The target was Evasin-1, a chemokine-binding protein from the tick Rhipicephalus sanguineus: EDDEDYGDLGGCPFLVAENKTGYPTIVACKQDCNGTTETAPNGTRCFSIGDEGLRRMTANLPYDCPLGQCSNGDCIPKETYEVCYRRNWRDKKN

The starting binder was an antibody Fv, numbered sequentially along each chain: VH: QVQLVQSGAEVKKPGSSVKVSCKASGYTLFRYNLSWVRQAPGQGLEYLGIIFLLINDVNYNEKFKGRVTITADKSTSTAYMELSSLRSEDTAVYYCARMPRGTPLNFDYFDVWGQGTMVTVSS VL: DVVMTQSPLSLPVTLGQPASISCRSSQSVVNDDGYIFLYWFQQRPGQSPRRLIYEASNRASGVPDRFSGSGSGTDFTLKISRVEAEDVGVYYCMQFYEIPPTFGQGTKLEIK

In silico complex, binder last:
């Protein structure tokens, strides 16, 4: 059953940008969570925009987001792009 | 180097249409969003619409949404704004303006403006 | 739509004196991560607008350091510490917190 407290406090999910249909891709291959740095597995698909890039995005505006793969905590660009969006759970859909 | 070059000035009669072109050079048009803005003589800037070239979609200012059509031609790297049912109040300089590359790595919006196209609507 | 309101609309200034322009938005233009979607543009007579300030306070490339911006939430200010003859023109604030982007009415700066 769907539960409103689905997101537990123990998890530090990587920040994501979404494609048009809502499929998430991480924007950084490292995150700090309660004093512990977590890294995404090598080869994980990522947008090489970082948490700061995501922070600067206008909600629901399409961006041409550079794709990469994680390598030792860094998102290594592949010189390909996909359209990505910042969605805020509090923001109205356009 | 990077520039937006607009079509020349036009004089139009009320009730007609005008189509202003905006040719991009020095960059890839379809990787950026492009906005159209106008400025009546002695007045401020007024948003007309923005074309999201990445997804082939347009947001129009509701004030103009029956009269304005924004399109682009990838093969000629040119965007267009057409305004129909012209009135004397539509006399203005019309600008195209680029957002920075549509990547969140650059947050300088409206970083390149066309030179403007004067459209005069008079009898 | 977010309404942007500037004051004053006309600003005569003596050369070498400071100038201050206010911009107020009808709702906050700051997102949940603290990014401020507030921009300032300068339009000199006969020219296209050029960007001056992004994120409320950051000068765009090539903008002299006598220009500064401040503010957050709904209240923003553009300051020129010492007005020069080349500063004559119309100044606009703009938000792009949400679509559509919207501009203030403009403030015409003149040398008196």
């Amino acid at each position: 059953e769907d539960d409103e407290d689905y997101g537990d406090l123990g998890g530090c999910p990587f920040l994501v940008a979404e494609n048009k249909t809502g499929y998430p891709t991480i924007v950084a291959c490292k995150q700090d969570c309660n004093g512990t740095t977590e890294t995404a597995p090598n080869g994980t698909r990522c947008f090489s925009i970082g948490d700061e890039g995501l922070r600067r995005m206008t909600a629901n505006l399409p961006y041409d987001c550079p794709l990469g793969q994680c390598s030792n905590g860094d998102c290594i660009p592949k010189e390909t792009y996909e359209v990505c969006y910042r969605r805020n759970w509090r923001d109205k859909k356009n | 180097q990077v520039q937006l070059v607009q079509s020349g000035a036009e004089v139009k009669k009320p009730g007609s249409s005008v189509k202003v072109s905006c040719k991009a050079s020095g960059y890839t048009l379809f990787r950026y969003n492009l906005s159209w803005v106008r400025q009546a003589p002695g007045q401020g800037l007024e948003y007309l619409g923005i074309i999201f070239l990445l997804i082939n979609d347009v947001n129009y200012n509701e004030k103009f949404k029956g009269r304005v059509t924004i399109t682009a031609d990838k093969s000629t790297s040119t965007a267009y704004m057409e305004l129909s049912s012209l009135r004397s109040e539509d006399t203005a300089v019309y600008y195209c303006a680029r957002m920075p590359r549509g990547t969140p790595l650059n947050f300088d919006y409206f970083d390149v403006w066309g030179q403007g196209t004067m459209v005069t609507v008079s009898s | 739509d977010v309404v942007m309101t500037q004051s004053p609309l006309s600003l005569p200034v003596t050369l070498g004196q400071p100038a201050s322009i206010s911009c107020r938005s009808s709702q906050s233009v700051v997102n949940d991560d603290g990014y401020i979607f507030l921009y300032w543009f300068q339009q000199r007579p006969g020219q296209s607008p050029r960007r001056l300030i992004y994120e409320a306070s950051n000068r765009a490339s090539g903008v002299p350091d006598r220009f500064s911006g401040s503010g957050s939430g709904t209240d923003f200010t553009l300051k020129i510490s010492r007005v020069e003859a080349e500063d004559v023109g119309v100044y606009y604030c703009m938000q792009f917190y949400e679509i559509p982007p919207t501009f203030g009415q403009g403030t015409k700066l003149e040398i008196k």

The site mixed hydrophobic and charged surfaces. The heavy-chain loops covered target I49, M57, L61 through C65, Y81 and V83, while the light-chain loops gathered around target R55, R56 and T58. Every structure and binding effect here was computed, not measured in a laboratory.

The first design, carrying heavy-chain L105I, was predicted to underperform the starting binder. In CDR-H3, leucine had rested against target I49, which isoleucine only grazed. Light-chain D33 also lost its bonds to target R55 and R86, so the cost may have been spread across the interface.

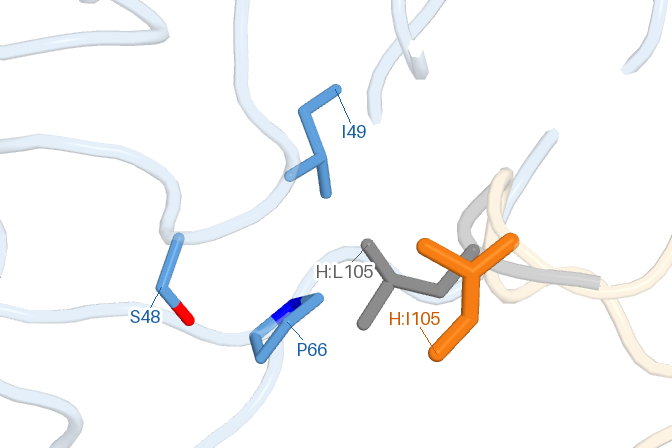
Heavy-chain L105I, with the old side chain gray, the new one orange, and target S48, I49 and P66 blue. Throughout, dashed lines are the polar contacts of just the one model drawn; only those that persist from model to model count as bonds in the text.

Heavy-chain P104I was a predicted setback. This CDR-H3 proline had nestled among target I49, G53, M57, Y63 and C65. Isoleucine found no stable partner, and heavy-chain G102 lost its backbone hydrogen bond to target D64. Proline's rigid ring probably helped shape the loop.

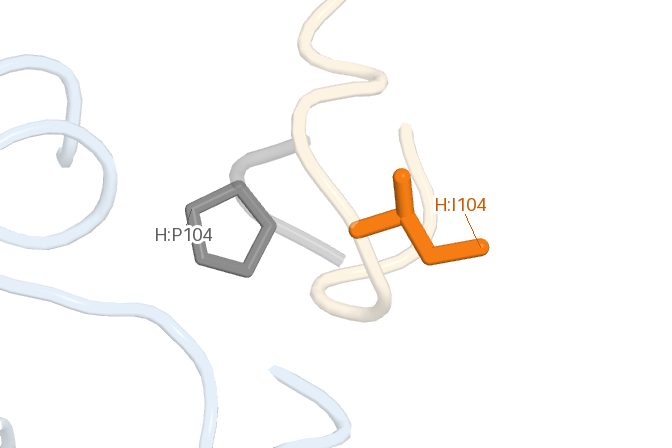
Heavy-chain P104I, with the old binder overlaid on the new pose and no target residue close enough to draw.

The light-chain N31Y form was expected to grip less tightly. The small CDR-L1 asparagine had hydrogen-bonded to the backbone of target R55. With tyrosine, the complex could not be modelled reliably, so crowding was only a possible explanation.

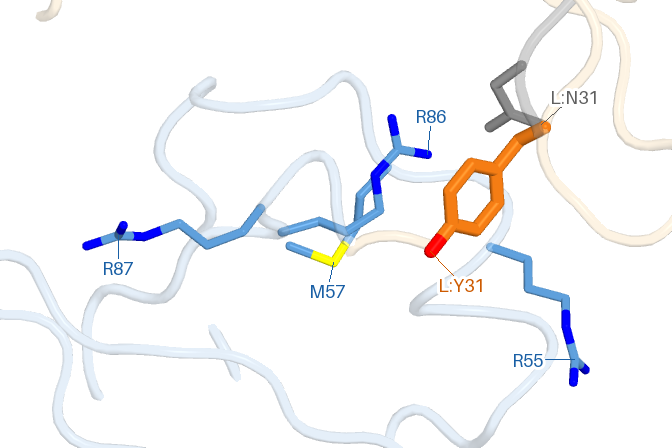
Light-chain N31Y with target R55, M57, R86 and R87.

With heavy-chain L54R/G102D, predicted binding improved, and this became the current lead. In CDR-H2, leucine had touched target Y63 and D64; arginine lay against D64 and Y81 and formed a salt bridge with D64. In CDR-H3, aspartate gave up glycine's backbone bond and brought a like charge near that same target acid. The arginine looked like the helpful mutation, but neither was tested alone.

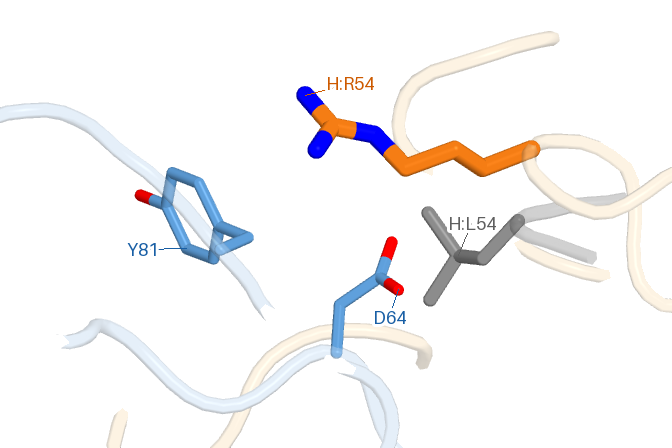
Heavy-chain L54R with target D64 and Y81, the old binder overlaid on the new pose.

For heavy-chain P104E with light-chain Y97L, computed affinity was lower than the current lead's. Glutamate touched target P66 where proline had touched I49. In CDR-L3, leucine lost tyrosine's hydrogen bond and packing with target R90. Either loss could have mattered.

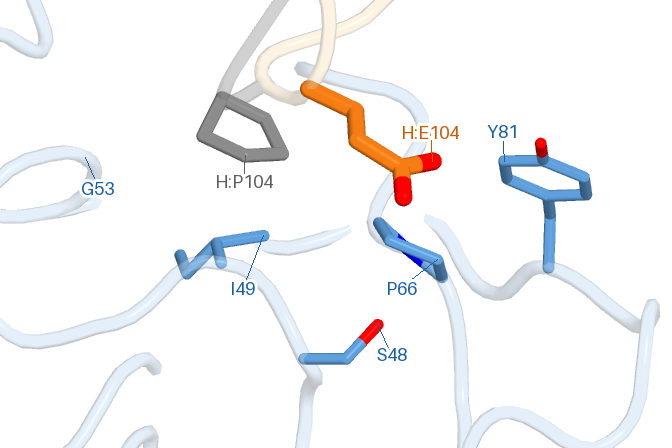
Heavy-chain P104E with target I49, G53, P66 and Y81.

The design carrying heavy-chain F52I slightly outperformed the current lead in predicted binding and replaced it. Phenylalanine in CDR-H2 had covered target L61 and P62; isoleucine met P62 and D64. Heavy-chain I50 and N59 now reached target L61 and P62, respectively, suggesting that a smaller side chain let its neighbours settle in.

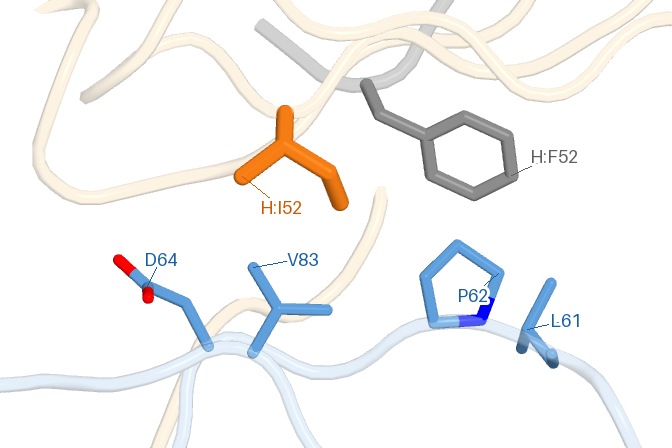
Heavy-chain F52I with target L61, P62, D64 and V83.

Heavy-chain R101G/D108N, both in CDR-H3, was computed to be roughly neutral. Arginine had held target D64 through a salt bridge and a backbone bond and leaned on Y81; glycine merely brushed D64. Neither residue at heavy-chain 108 engaged the target steadily. A new salt bridge from light-chain D32 to target R90 may have compensated, and the current lead stayed.

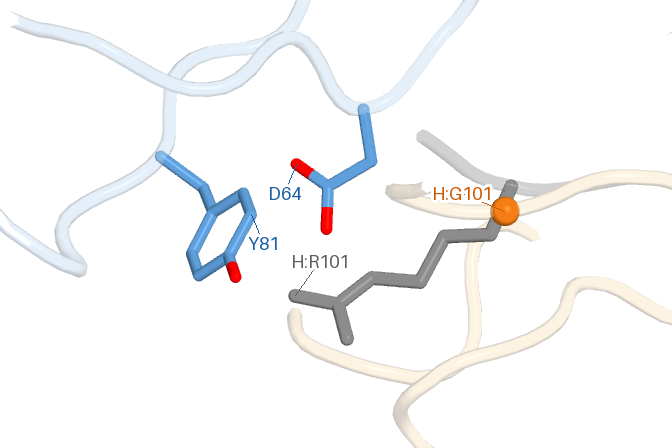
Heavy-chain R101G with target D64 and Y81.

The heavy-chain N33K/D108N form was predicted to hold the target less tightly. In CDR-H1, lysine, like asparagine, only skimmed the region around target P62. Heavy-chain N108 gained hydrogen bonds to target R56, T58 and Y63, but heavy-chain R54 lost its packing on target D64, and R101 its backbone bond there. The new bonds apparently did not repay the losses.

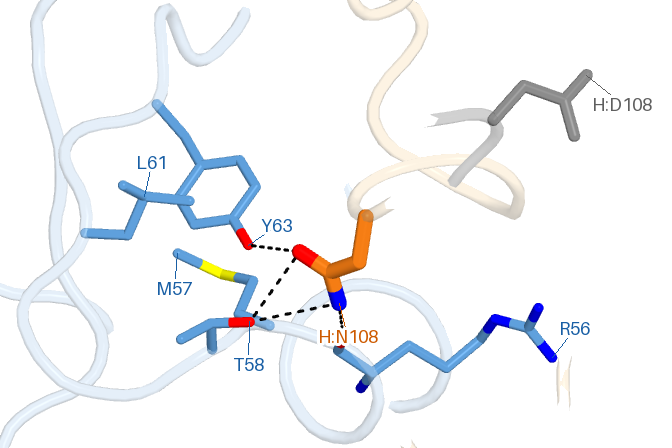
Heavy-chain D108N with target R56, T58 and Y63, the old binder overlaid on the new pose.

With heavy-chain L105S/F107W, modelled binding held steady, and the pair was not kept. Serine, like leucine, made only glancing contact. Tryptophan retained phenylalanine's contacts with target G53, R56 and M57 and added Y63, without evident net benefit.

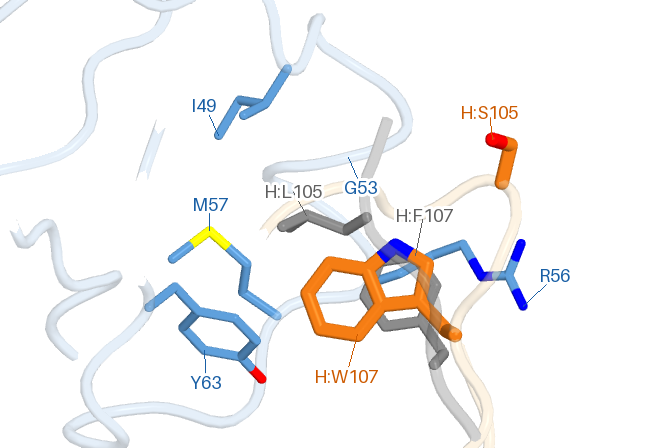
Heavy-chain L105S/F107W with target G53, R56, M57 and Y63.

For heavy-chain I52L, predicted affinity was similar, so isoleucine stayed. Leucine kept target P62 and exchanged D64 for V83. Either medium-sized aliphatic residue seemed to suit this spot.

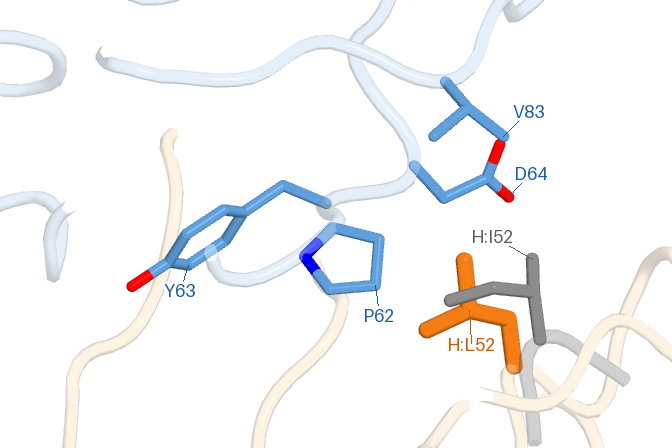
Heavy-chain I52L with target P62, Y63, D64 and V83.

The design carrying heavy-chain L34I was computed to underperform the current lead. Neither side chain at this CDR-H1 position made lasting contact with the target. Heavy-chain F107 slipped off target G53 while L105 moved onto it, but the contacts did not explain the result.

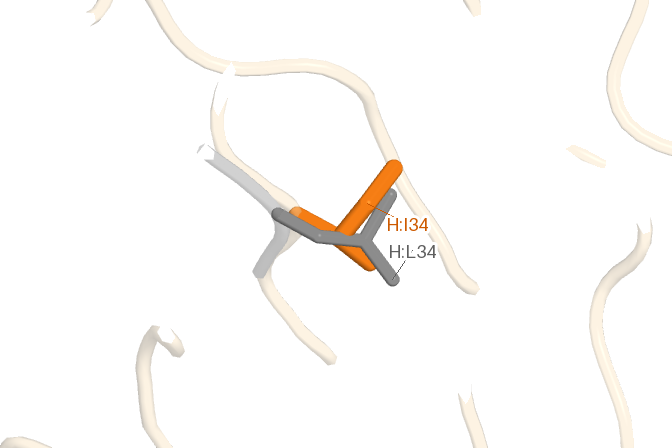
Heavy-chain L34I, with no target residue close enough to draw.

Heavy-chain L105I, now made on the current lead, was a neutral change in the prediction and was not kept. By this point leucine only brushed target G53, and isoleucine made no stable contact. Unlike in the starting binder, there was apparently little to lose.

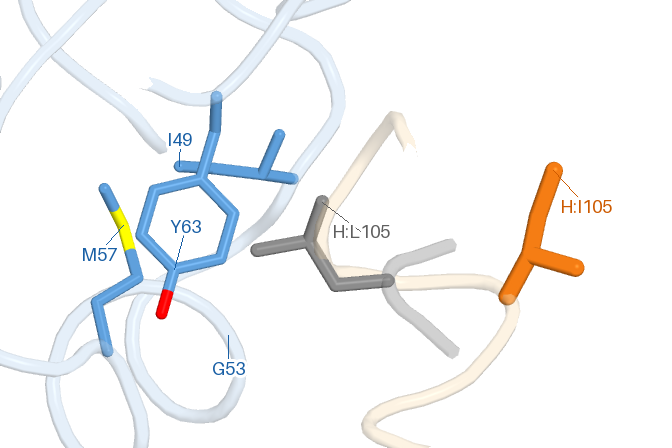
Heavy-chain L105I with target I49, G53, M57 and Y63.

The heavy-chain D102V/F107M form was expected to grip about as tightly, leaving the current lead in place. Valine traded aspartate's hydrogen bond with target Y81 for the largely hydrophobic patch around I49, M57 and Y63. Methionine kept target G53 and R56 but lost M57. Heavy-chain R101 also lost its backbone bond to target D64, perhaps offsetting the new packing.

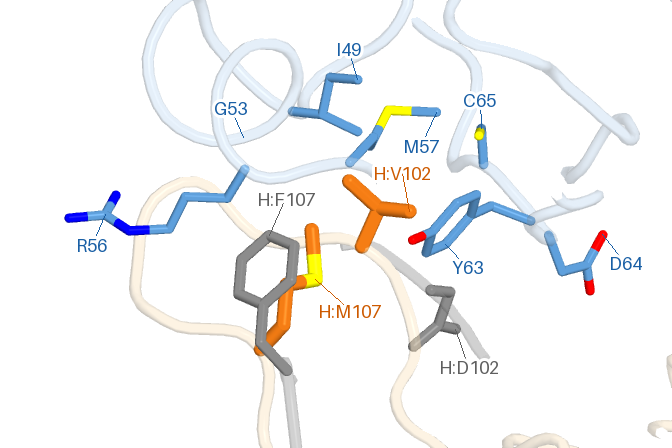
Heavy-chain D102V/F107M with target I49, G53, R56, M57 and Y63.

With light-chain E55W, modelled binding improved, and this design became the current lead. The CDR-L2 glutamate had by now been forming a salt bridge with target R56. Tryptophan lay against that arginine instead, and light-chain Y35 gained a hydrogen bond to it. Aromatic rings pair well with arginine, and here that may have been worth more than a salt bridge competing with water.

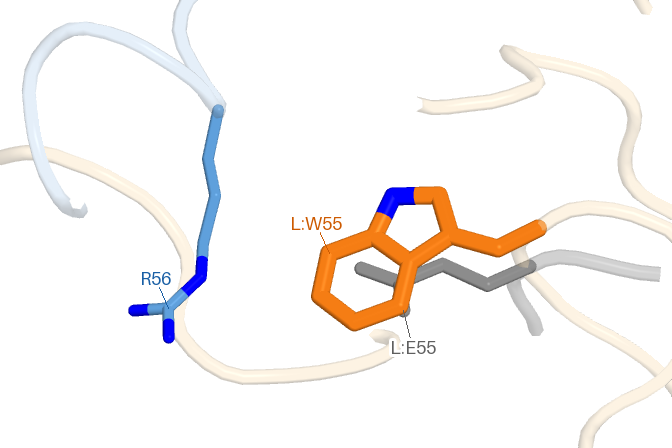
Light-chain E55W with target R56.

For heavy-chain D108N with light-chain Y97L, predicted affinity was lower. Heavy-chain 108 still had no steady partner, while leucine again lost tyrosine's hydrogen bond to target R90. Both designs containing Y97L had fallen behind, which suggested the tyrosine mattered, though it was never changed alone.

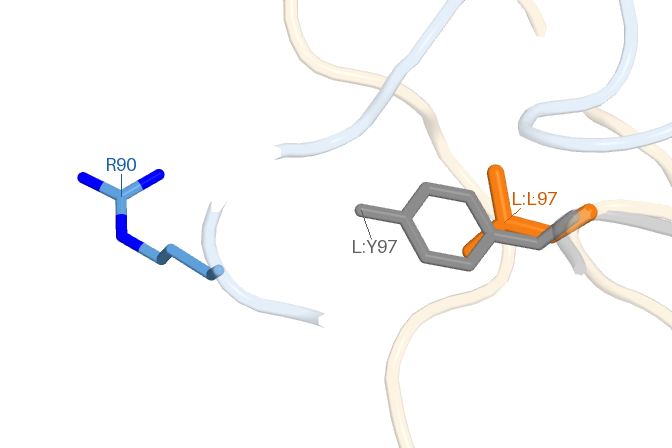
Light-chain Y97L with target R90.

The design carrying heavy-chain R101G/Y109G fell far below the current lead in predicted binding. Glycine at 101 kept the backbone bond to target D64 but lost the salt bridge and packing. Removing the CDR-H3 tyrosine erased hydrogen bonds to target T58 and Y63 and contact with L61. Since R101G had been tolerated in another pairing, the tyrosine was the likelier cause, although the glycines together may also have loosened the loop.

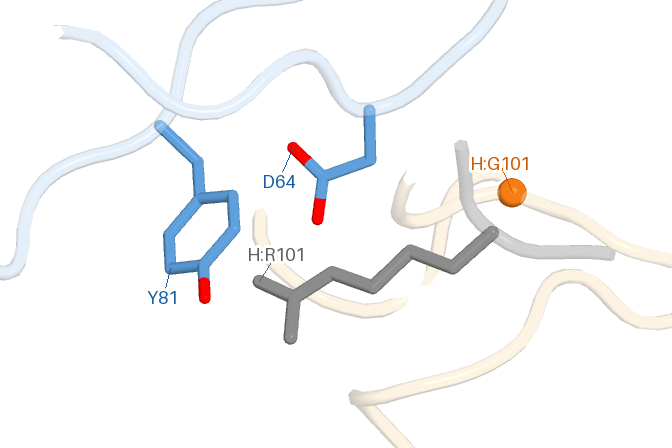
Heavy-chain R101G with target D64 and Y81.

The best design overall carried heavy-chain F52I/L54R/G102D and light-chain E55W, and was predicted to bind far better than the start, with a confidently modelled interface: VH: QVQLVQSGAEVKKPGSSVKVSCKASGYTLFRYNLSWVRQAPGQGLEYLGIIILRINDVNYNEKFKGRVTITADKSTSTAYMELSSLRSEDTAVYYCARMPRDTPLNFDYFDVWGQGTMVTVSS VL: DVVMTQSPLSLPVTLGQPASISCRSSQSVVNDDGYIFLYWFQQRPGQSPRRLIYWASNRASGVPDRFSGSGSGTDFTLKISRVEAEDVGVYYCMQFYEIPPTFGQGTKLEIK

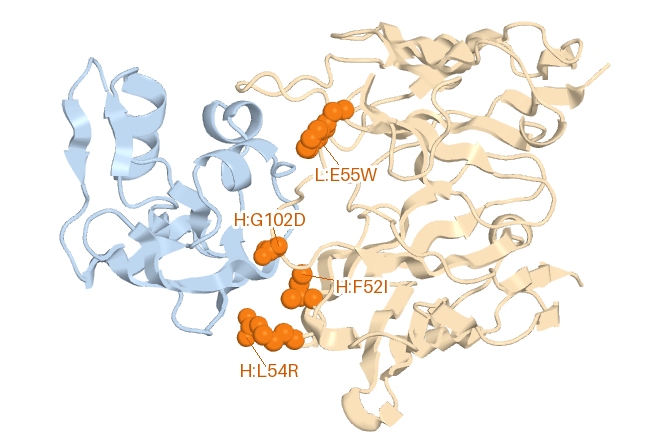
The final complex, with the target pale blue, the binder pale orange and the mutated side chains as orange spheres.

So what did this target want? Around target D64 and Y81, the predictions favored arginine at heavy-chain 54, introduced together with D102 and supported by R101. Over target L61 and P62, they favored aliphatic side chains, with heavy-chain I50 beside isoleucine or leucine at 52. Heavy-chain T103 and P104 covered target I49, M57 and Y63, and heavy-chain Y109 offered a ring and a hydroxyl to target L61, T58 and Y63.

Against target R56, the predictions favored aromatics, with light-chain W55 joining Y35 and F37. The other target arginines took polar partners: light-chain N31 and D33 for R55, D33 for R86, and Y97 for R90.

The predictions argued against replacing heavy-chain P104, putting a bulky ring at light-chain 31, or assuming that a noncontacting residue such as heavy-chain L34 was free to change. Less directly, they argued against removing the tyrosines at heavy-chain 109 and light-chain 97. Designs with extra packing at heavy-chain 102 or 107 brought no predicted gain.